# Mutating a minibinder against a Salvia Bet v I/Major latex protein

A glutamine stands in a run of mostly nonpolar residues on one helix of our target, a Bet v I/Major latex protein domain-containing protein from Salvia. Its side chain offers both a carbon stem to lean on and an amide for hydrogen bonding. The site also takes in a nearby loop and an exposed strand edge.

Target sequence: MGVIVDEEAITCSIPPARIFKAFIVDSHNLIPKILPTVFKSIEYTSGNGGPGSIKVLSYYEGGEVKTMTHRVDELDEQNLVYKFSILEGANMGIDFESASVVNKVEAGPDGGCIFKSTNTYTTKGDNESAIREGIKKGKESVVGFFQAVVGHLQSNPDAYK

Starting 80-residue minibinder: GEETLKFKPDEFGKFLDDDDDDDDDLRRVARRVYGFNRPFLKYLDPNVEITLTLDDDDDTDTITFTFTYDNGSTMTVTFS

Folding the sequences together gives this model.
């Protein structure tokens, strides 16, 4: 069992608070609306988004509907920090024992932002190929979701202001 | 060195064609970027310009891609 910490950053021209509202606070409504062929639904089955809330993501992959379950560990709208743990799906219980994510949105250049994600995994077994592939897939998916939100905000100047 | 490729979303298909005699590193990177963006491609603003940069520095390749929108706004991601 090992510990892997992985970091990702995306820089964009949109202000931090606007990104946090769209990509994090309202993501369960926004993302399935703007990516209907990727997400079937994102729903809170317990709570309303604060710490302890349970979020179930139903998404399309390989012609199938798959699910992932998140627990919200922290939602700090003042400091623009969002923490969650992956409880089920995404190879949890197979190659990963735990996975937790810290998202922080910081001020960037020219009034924009820097979105930072710190992902902490504990691994199960030693299937290095599956572990590496899972981490890579997660990072690439976040980029895709983030890009879709940025595109929506650019096309809808008054959204989430 | 640093190599750069600029294109629009509807030009991604040009990188899937294997009729070139030699594939260069940028063409292989473009196909990788196409692969993980494929679920999202139809949602891209058709006027966005995509810039791929490969910085081949010794032991590590750094891939940067930037979406540039009509109003000058950008989104930039870097891989290594």
């Amino acid at each position: 069992m090992g510990v892997i910490v992985d970091e990702e950053a995306i820089t964009c021209s949109i202000p931090p608070a606007r990104i946090f509202k769209a990509f994090i606070v309202d993501s369960h409504n926004l993302i399935p609306k703007i990516l209907p062929t990727v997400f079937k639904s994102i729903e809170y089955t317990s709570g309303n988004g604060g710490p302890g809330s349970i979020k179930v993501l139903s998404y399309y992959e390989g012609g199938e509907v798959k699910t992932m379950t998140h627990r919200v560990d922290e939602l700090d709208e003042q400091n623009l920090v969002y923490k969650f743990s992956i409880l089920e799906g995404a190879n949890m219980g197979i190659d990963f024992e735990s996975a937790s994510v810290v998202n922080k949105v910081e001020a960037g250049p020219d009034g924009g932002c820097i979105f930072k994600s710190t992902n902490t995994y504990t691994t199960k077994g030693d299937n290095e190929s599956a572990i590496r592939e899972g981490i890579k897939k997660g990072k690439e998916s976040v980029v895709g979701f983030f890009q879709a939100v940025v595109g929506h905000l650019q096309s809808n100047p008054d959204a989430y202001k | 060195g640093e190599e750069t490729l600029k294109f629009k979303p509807d030009e991604f298909g040009k990188f899937l064609d294997d009729d070139d005699d030699d594939d260069d590193d940028l063409r292989r990177v473009a196909r990788r970027v196409y692969g993980f963006n494929r679920p999202f491609l139809k949602y891209l603003d058709p006027n966005v310009e995509i810039t791929l940069t490969l910085d081949d520095d010794d032991d590590t390749d750094t891939i940067t891609f930037t979406f540039t929108y009509d109003n000058g706004s950008t989104m930039t991601v870097t891989f290594s």

Every structure and outcome here is a model's prediction, plausible but untested by experiment.

The glutamine is the target's Q147. Each round mutates the binder and compares the result with the running best, initially the starting design.

## Round 1: Y43->R and L44->Y

The binder's Y43, on its second helix, rests against the target's L35 and P36 and hydrogen bonds to T37. Binder L44, in the following loop, touches target Q147. Together, Y43->R and L44->Y are predicted to diminish binding.

R43 finds no lasting partner, and Y44 only grazes target S155. The binder shifts, pulling its F36 and F40 away from the target helix. Losing the tyrosine's grip on the loop is a plausible cause, but either mutation could contribute. Both are discarded.

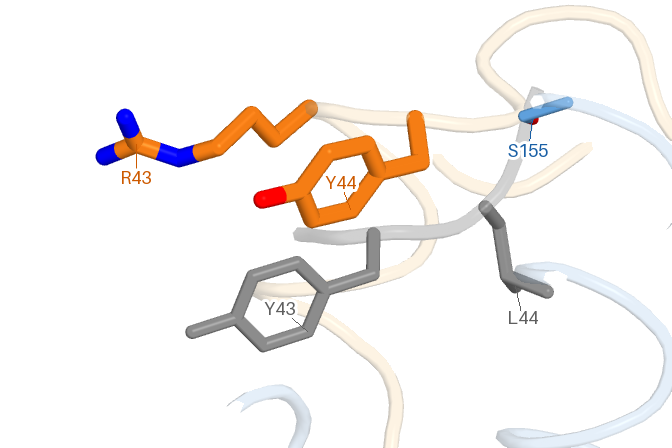
Y43->R and L44->Y near target S155, with the old binder overlaid on the new pose, old side chains in gray, new ones in orange and target residues in blue. Dashes in these pictures mark polar contacts in a single prediction; some don't hold up in repeat predictions, and the text doesn't count them.

## Round 2: Y69->W

Y69, on the binder's third strand, lies over the target's V150, G151 and Q154. With Y69->W, the modelled interface improves.

Tryptophan keeps the same partners. Glycine has no side chain, so G151 leaves a flat patch on the helix, which the broader ring probably covers more fully. W69 enters the running best.

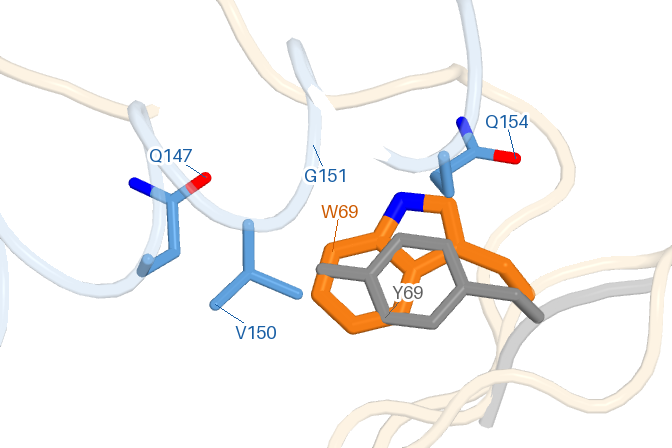
Y69->W with target Q147, V150, G151 and Q154.

## Round 3: W69->H

W69->H puts a small, polar ring in place of the binder's tryptophan over target V150, G151 and Q154. The result is a large predicted loss.

The model cannot place the binder reliably, so there are no contacts to interpret. Histidine may offer too little nonpolar surface for this patch. W69 stays.

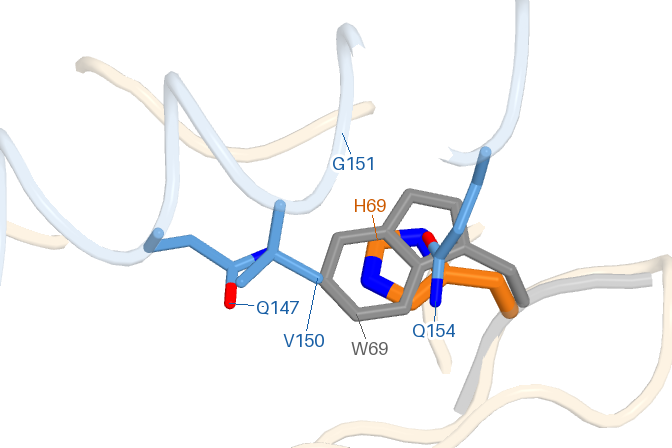
W69->H beside target Q147, V150, G151 and Q154.

## Round 4: L44->E

The binder's loop residue L44 leans on target Q147. L44->E, which introduces a negative charge, is expected to reduce affinity.

Glutamate makes no stable contact. Binder W69 and M75 pick up contacts, but binder F36 loses target E140 and binder F40 loses target F145. The leucine likely helps seat the second helix, and it is retained.

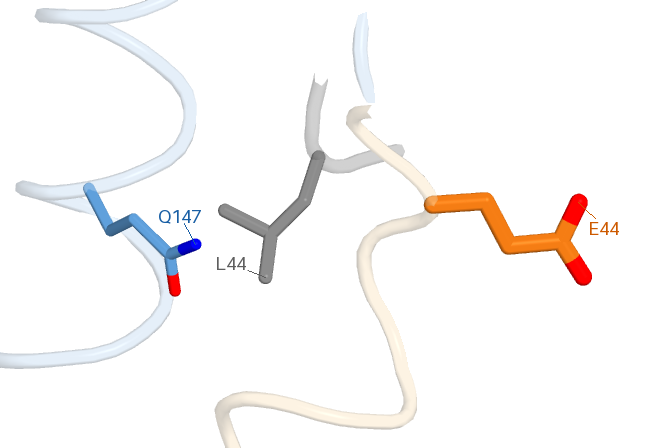
L44->E next to target Q147.

## Round 5: T76->N

T76, on the binder's fourth strand, pairs backbone to backbone with target T11. T76->N leaves predicted binding essentially unchanged.

Asparagine keeps the same hydrogen bond, which uses only main-chain atoms and presumably explains the tolerance. The running best keeps T76.

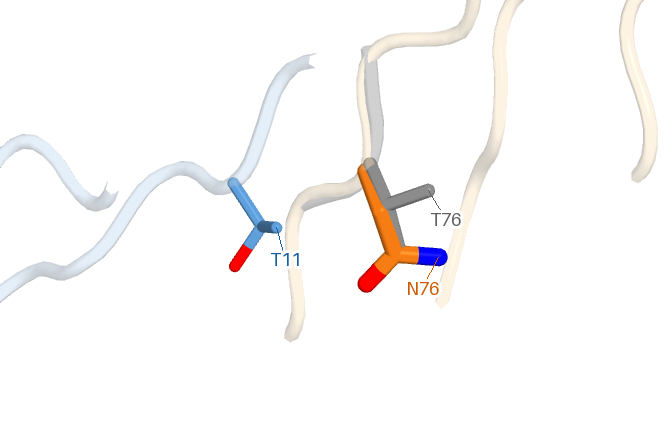
T76->N alongside target T11.

## Round 6: W69->F

W69->F exchanges the binder's double ring over target V150, G151 and Q154 for a single nonpolar one. The modelled interface deteriorates sharply.

Phenylalanine still reaches V150 and Q154 but misses G151. Being aromatic and hydrophobic is evidently not enough, and ring size seems to matter. Tryptophan remains.

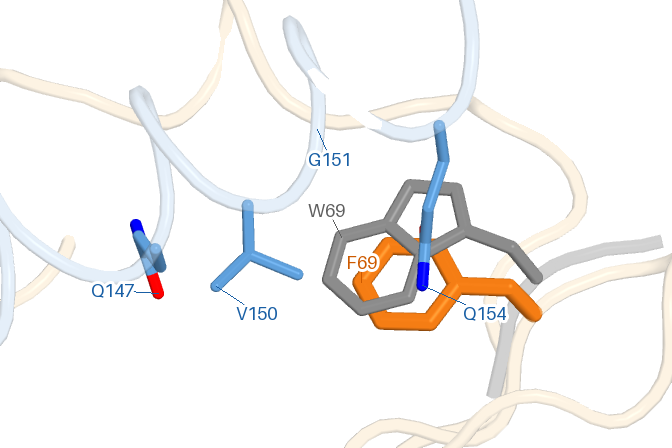
W69->F with target Q147, V150, G151 and Q154.

## Round 7: R32->I and F40->Y

On the binder's second helix, R32 sits near the similarly charged target K136, while F40 nestles among target L35, V38, G144 and F145. Combining R32->I with F40->Y makes little difference to expected affinity.

I32 removes the charge pairing but has no regular partner, and Y40 keeps the phenylalanine's contacts. Both mutations may be neutral, or their effects may cancel. Neither is adopted.

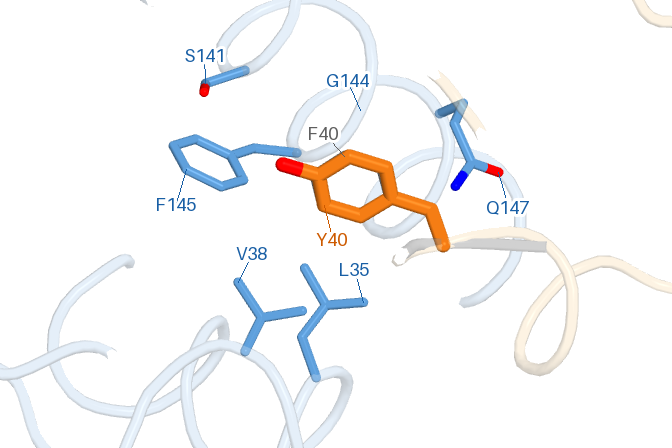
F40->Y among target L35, V38, S141, G144, F145 and Q147.

## Round 8: M75->I

The binder's M75 reaches from the fourth strand into the space between the target's strand and helix, touching I10, C12, F146, Q147 and V150. M75->I is predicted to diminish binding greatly.

No dependable pose emerges. Isoleucine is hydrophobic too, but it is shorter and branches near the backbone, so it may not follow methionine's path into the pocket. M75 stays.

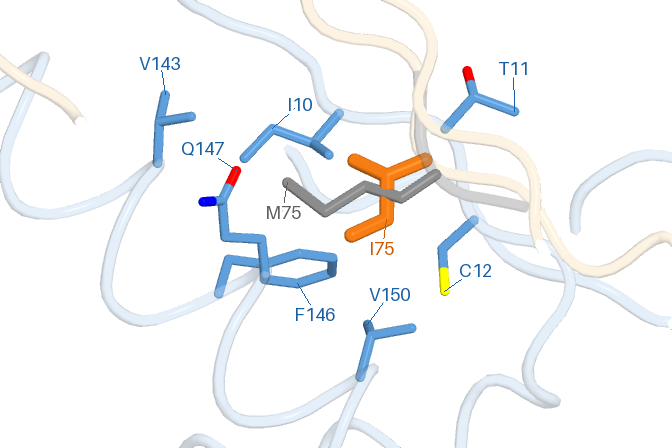
M75->I amid target I10, T11, C12, V143, F146, Q147 and V150.

## Round 9: M75->Y

M75->Y offers an aromatic ring to the same target pocket, where the binder's methionine meets I10, C12, F146, Q147 and V150. The predicted loss is severe.

Again the binder's placement is uncertain. With both a branched chain and a rigid ring faring badly, the pocket appears to suit something slender and flexible. Methionine is kept.

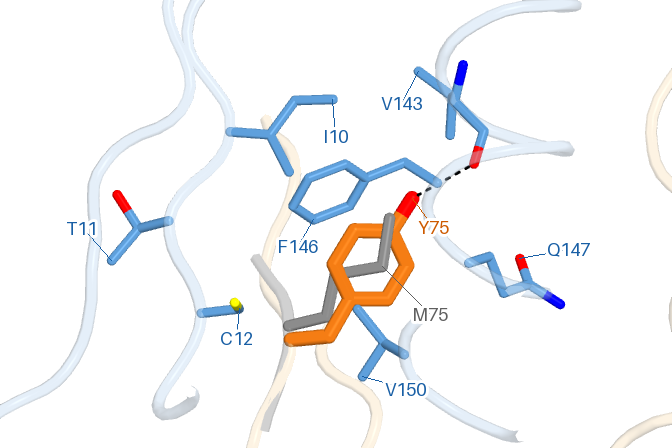
M75->Y amid target I10, T11, C12, V143, F146, Q147 and V150.

## Round 10: G72->T and V77->I

On the binder's fourth strand, G72 has no consistent target contact, and V77 touches target I10 and V143. G72->T with V77->I is expected to reduce affinity substantially.

T72 just brushes target S13, I77 keeps the valine's partners, and the binder's second helix even gains hydrogen bonds. These contacts do not explain the loss. Threonine might strain the turn leading into the strand, or isoleucine might crowd the interface. Neither is carried forward.

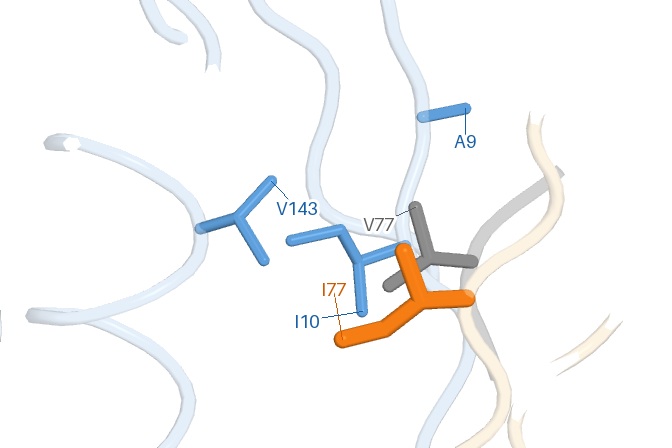
V77->I with target A9, I10 and V143.

## Round 11: M75->Y and V77->I

The binder's M75 occupies the pocket by target F146, and its V77 lies against target I10 and V143. Under M75->Y and V77->I, the modelled interface deteriorates badly.

The model settles on no trustworthy arrangement. M75->Y alone has this effect, so we learn only that V77->I does not rescue it. The running best stands.

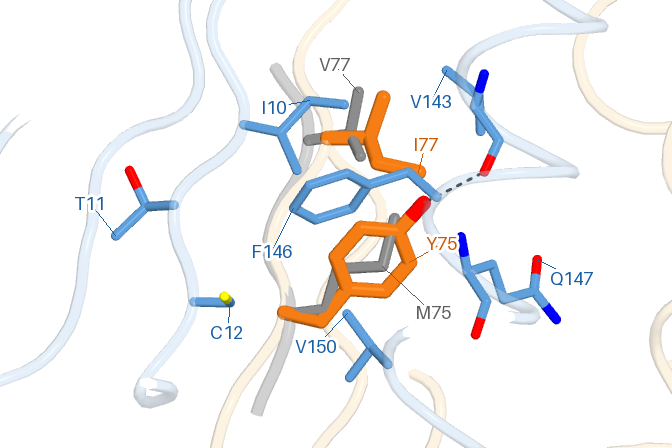
M75->Y and V77->I near target I10, T11, C12, V143, F146, Q147 and V150.

## Round 12: F67->R

F67, on the binder's third strand, presses against target Q147. F67->R brings no clear predicted gain or loss.

Arginine lies along Q147 and hydrogen bonds to it, and binder N37 and F65 also engage that glutamine. The cost of partly burying a charge may offset the added contacts. The mutation is not taken up.

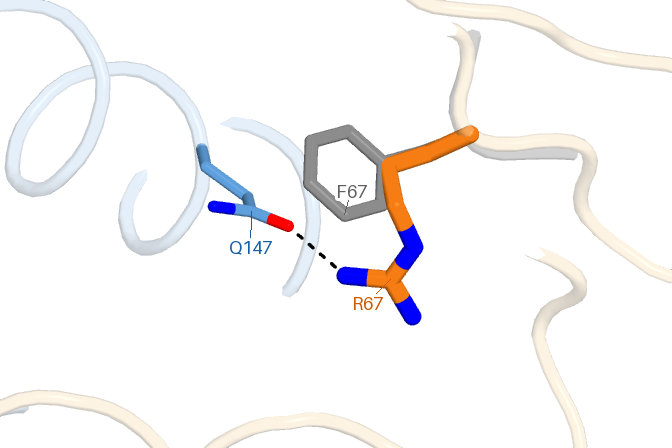
F67->R against target Q147.

## Round 13: D70->P and S73->D

The binder's D70, in the loop between its third and fourth strands, makes no sustained target contact, while its S73 touches target Q154. D70->P and S73->D together are predicted to boost binding.

D73 stays against Q154 and adds a hydrogen bond to target S13. Binder N37 now hydrogen bonds to target Q147, and binder M75 reaches target V143. P70 has no steady partner but may stiffen the turn. The credit cannot be divided, and both mutations join the running best.

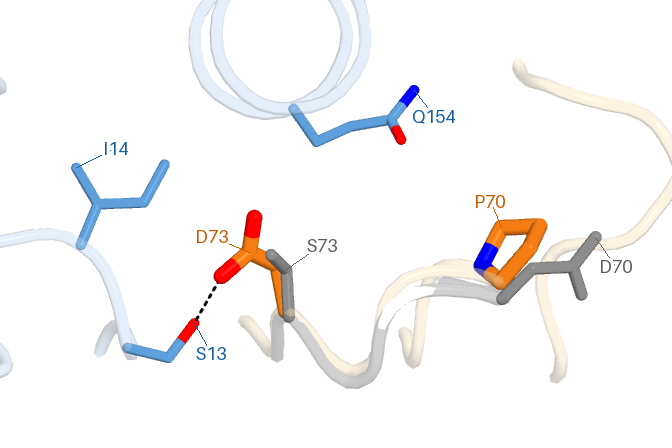
S73->D and D70->P with target S13, I14 and Q154.

## Round 14: T74->M

The binder's T74 hydrogen bonds through its backbone to target S13. With T74->M, expected affinity falls.

Those bonds survive, although binder N37 loses its bond to target Q147. The local contacts give no clear reason, but threonine favors strand geometry and may hold this edge in shape better. T74 is retained.

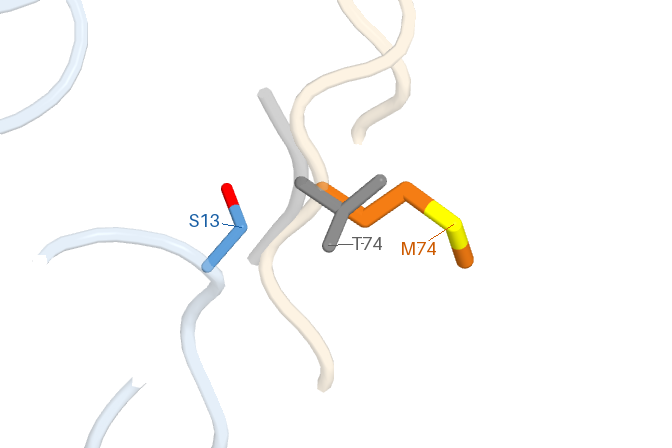
T74->M beside target S13.

## Round 15: W69->Y and D73->S

Binder W69 covers target V150, G151 and Q154, and binder D73 links target S13 and Q154. W69->Y and D73->S restore the starting residues at both positions. A large predicted loss follows.

Y69 keeps the tryptophan's partners. Binder S73 and N71 hydrogen bond to Q154, and binder T74 adds a bond to S13, but the aspartate's bond is gone, as are the links from binder N37 to target Q147 and binder M75 to target V143. The smaller ring probably contributes, as round 2 suggests, though the serine's share is unknown. W69 and D73 stay.

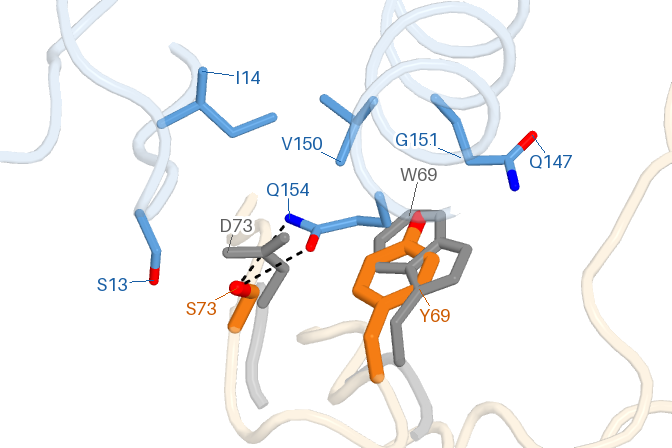
W69->Y and D73->S with target S13, I14, Q147, V150, G151 and Q154.

## Round 16: F67->I

The binder's F67 still rests on target Q147. F67->I is expected to enhance affinity.

Isoleucine touches the same residue, so the contacts alone do not account for the gain. A compact, strand-favoring side chain may fit beside the glutamine more comfortably than the larger phenylalanine or arginine. I67 goes into the running best.

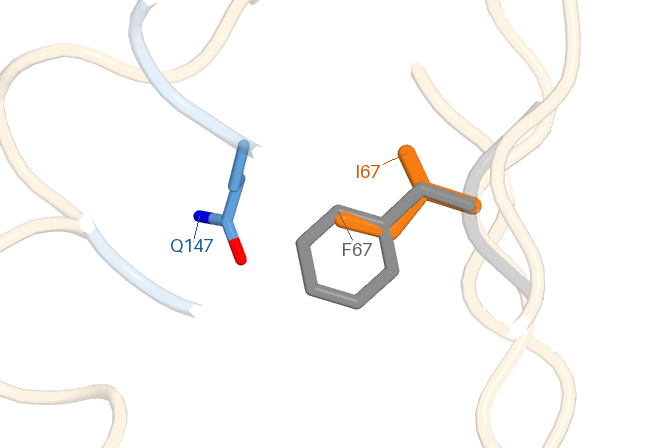
F67->I against target Q147.

## Round 17: N37->Y

N37, on the binder's second helix, hydrogen bonds to target Q147. N37->Y is predicted to diminish binding.

Tyrosine keeps a hydrogen bond to Q147 and also leans on it, while binder N71 gains a bond to target Q154. Nothing in these contacts explains the decline, though the ring may crowd the glutamine. N37 is kept.

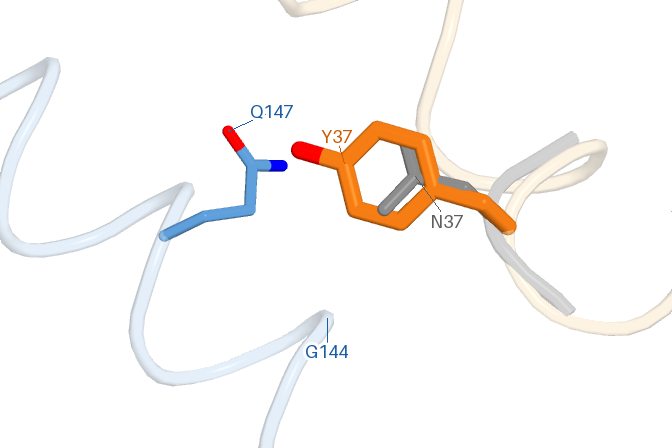
N37->Y near target G144 and Q147.

## The final design

The overall best comes from round 16 and carries F67->I, Y69->W, D70->P and S73->D. Its predicted binding is far better than that of the starting design, and the model places its interface with confidence.

Final sequence: GEETLKFKPDEFGKFLDDDDDDDDDLRRVARRVYGFNRPFLKYLDPNVEITLTLDDDDDTDTITFTITWPNGDTMTVTFS

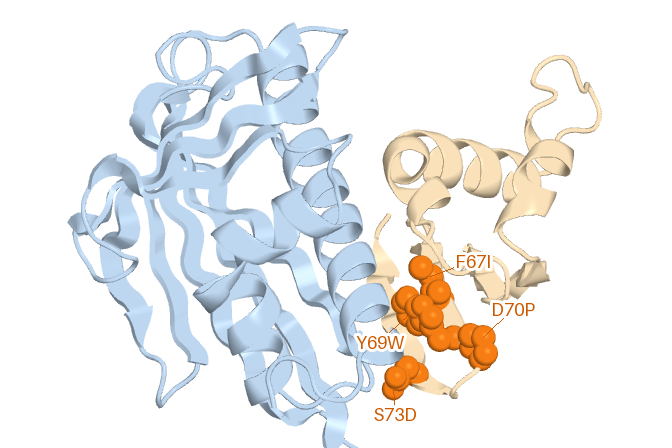
The final complex, with the target in pale blue, the binder in pale orange and side chains that differ from the start as orange spheres.

## What this target wants from a binder

The predictions favor a broad tryptophan at binder position 69, over target V150, G151 and Q154, and a flexible methionine at binder position 75, between the target's I10 and F146. Smaller rings at 69, and isoleucine or tyrosine at 75, are the clearest things to avoid.

Around target Q147, they favor modestly sized binder residues: I67 and L44 for nonpolar contact and N37 for a hydrogen bond. Glutamate at 44 and tyrosine at 37 are disfavored, and arginine at 67 brings no predicted benefit.

Along the target's T11 and S13, the predictions favor backbone pairing through binder positions 74 and 76, with threonine preferred to methionine at 74 and asparagine tolerated at 76. Binder P70 and D73 are favored as a pair, while G72->T combined with V77->I is best avoided.

The binder's aromatic F36, F40 and Y43 complete the modelled interface against the target's helix and its loop from L35 to T37. None is tested alone, so keeping them is the cautious choice.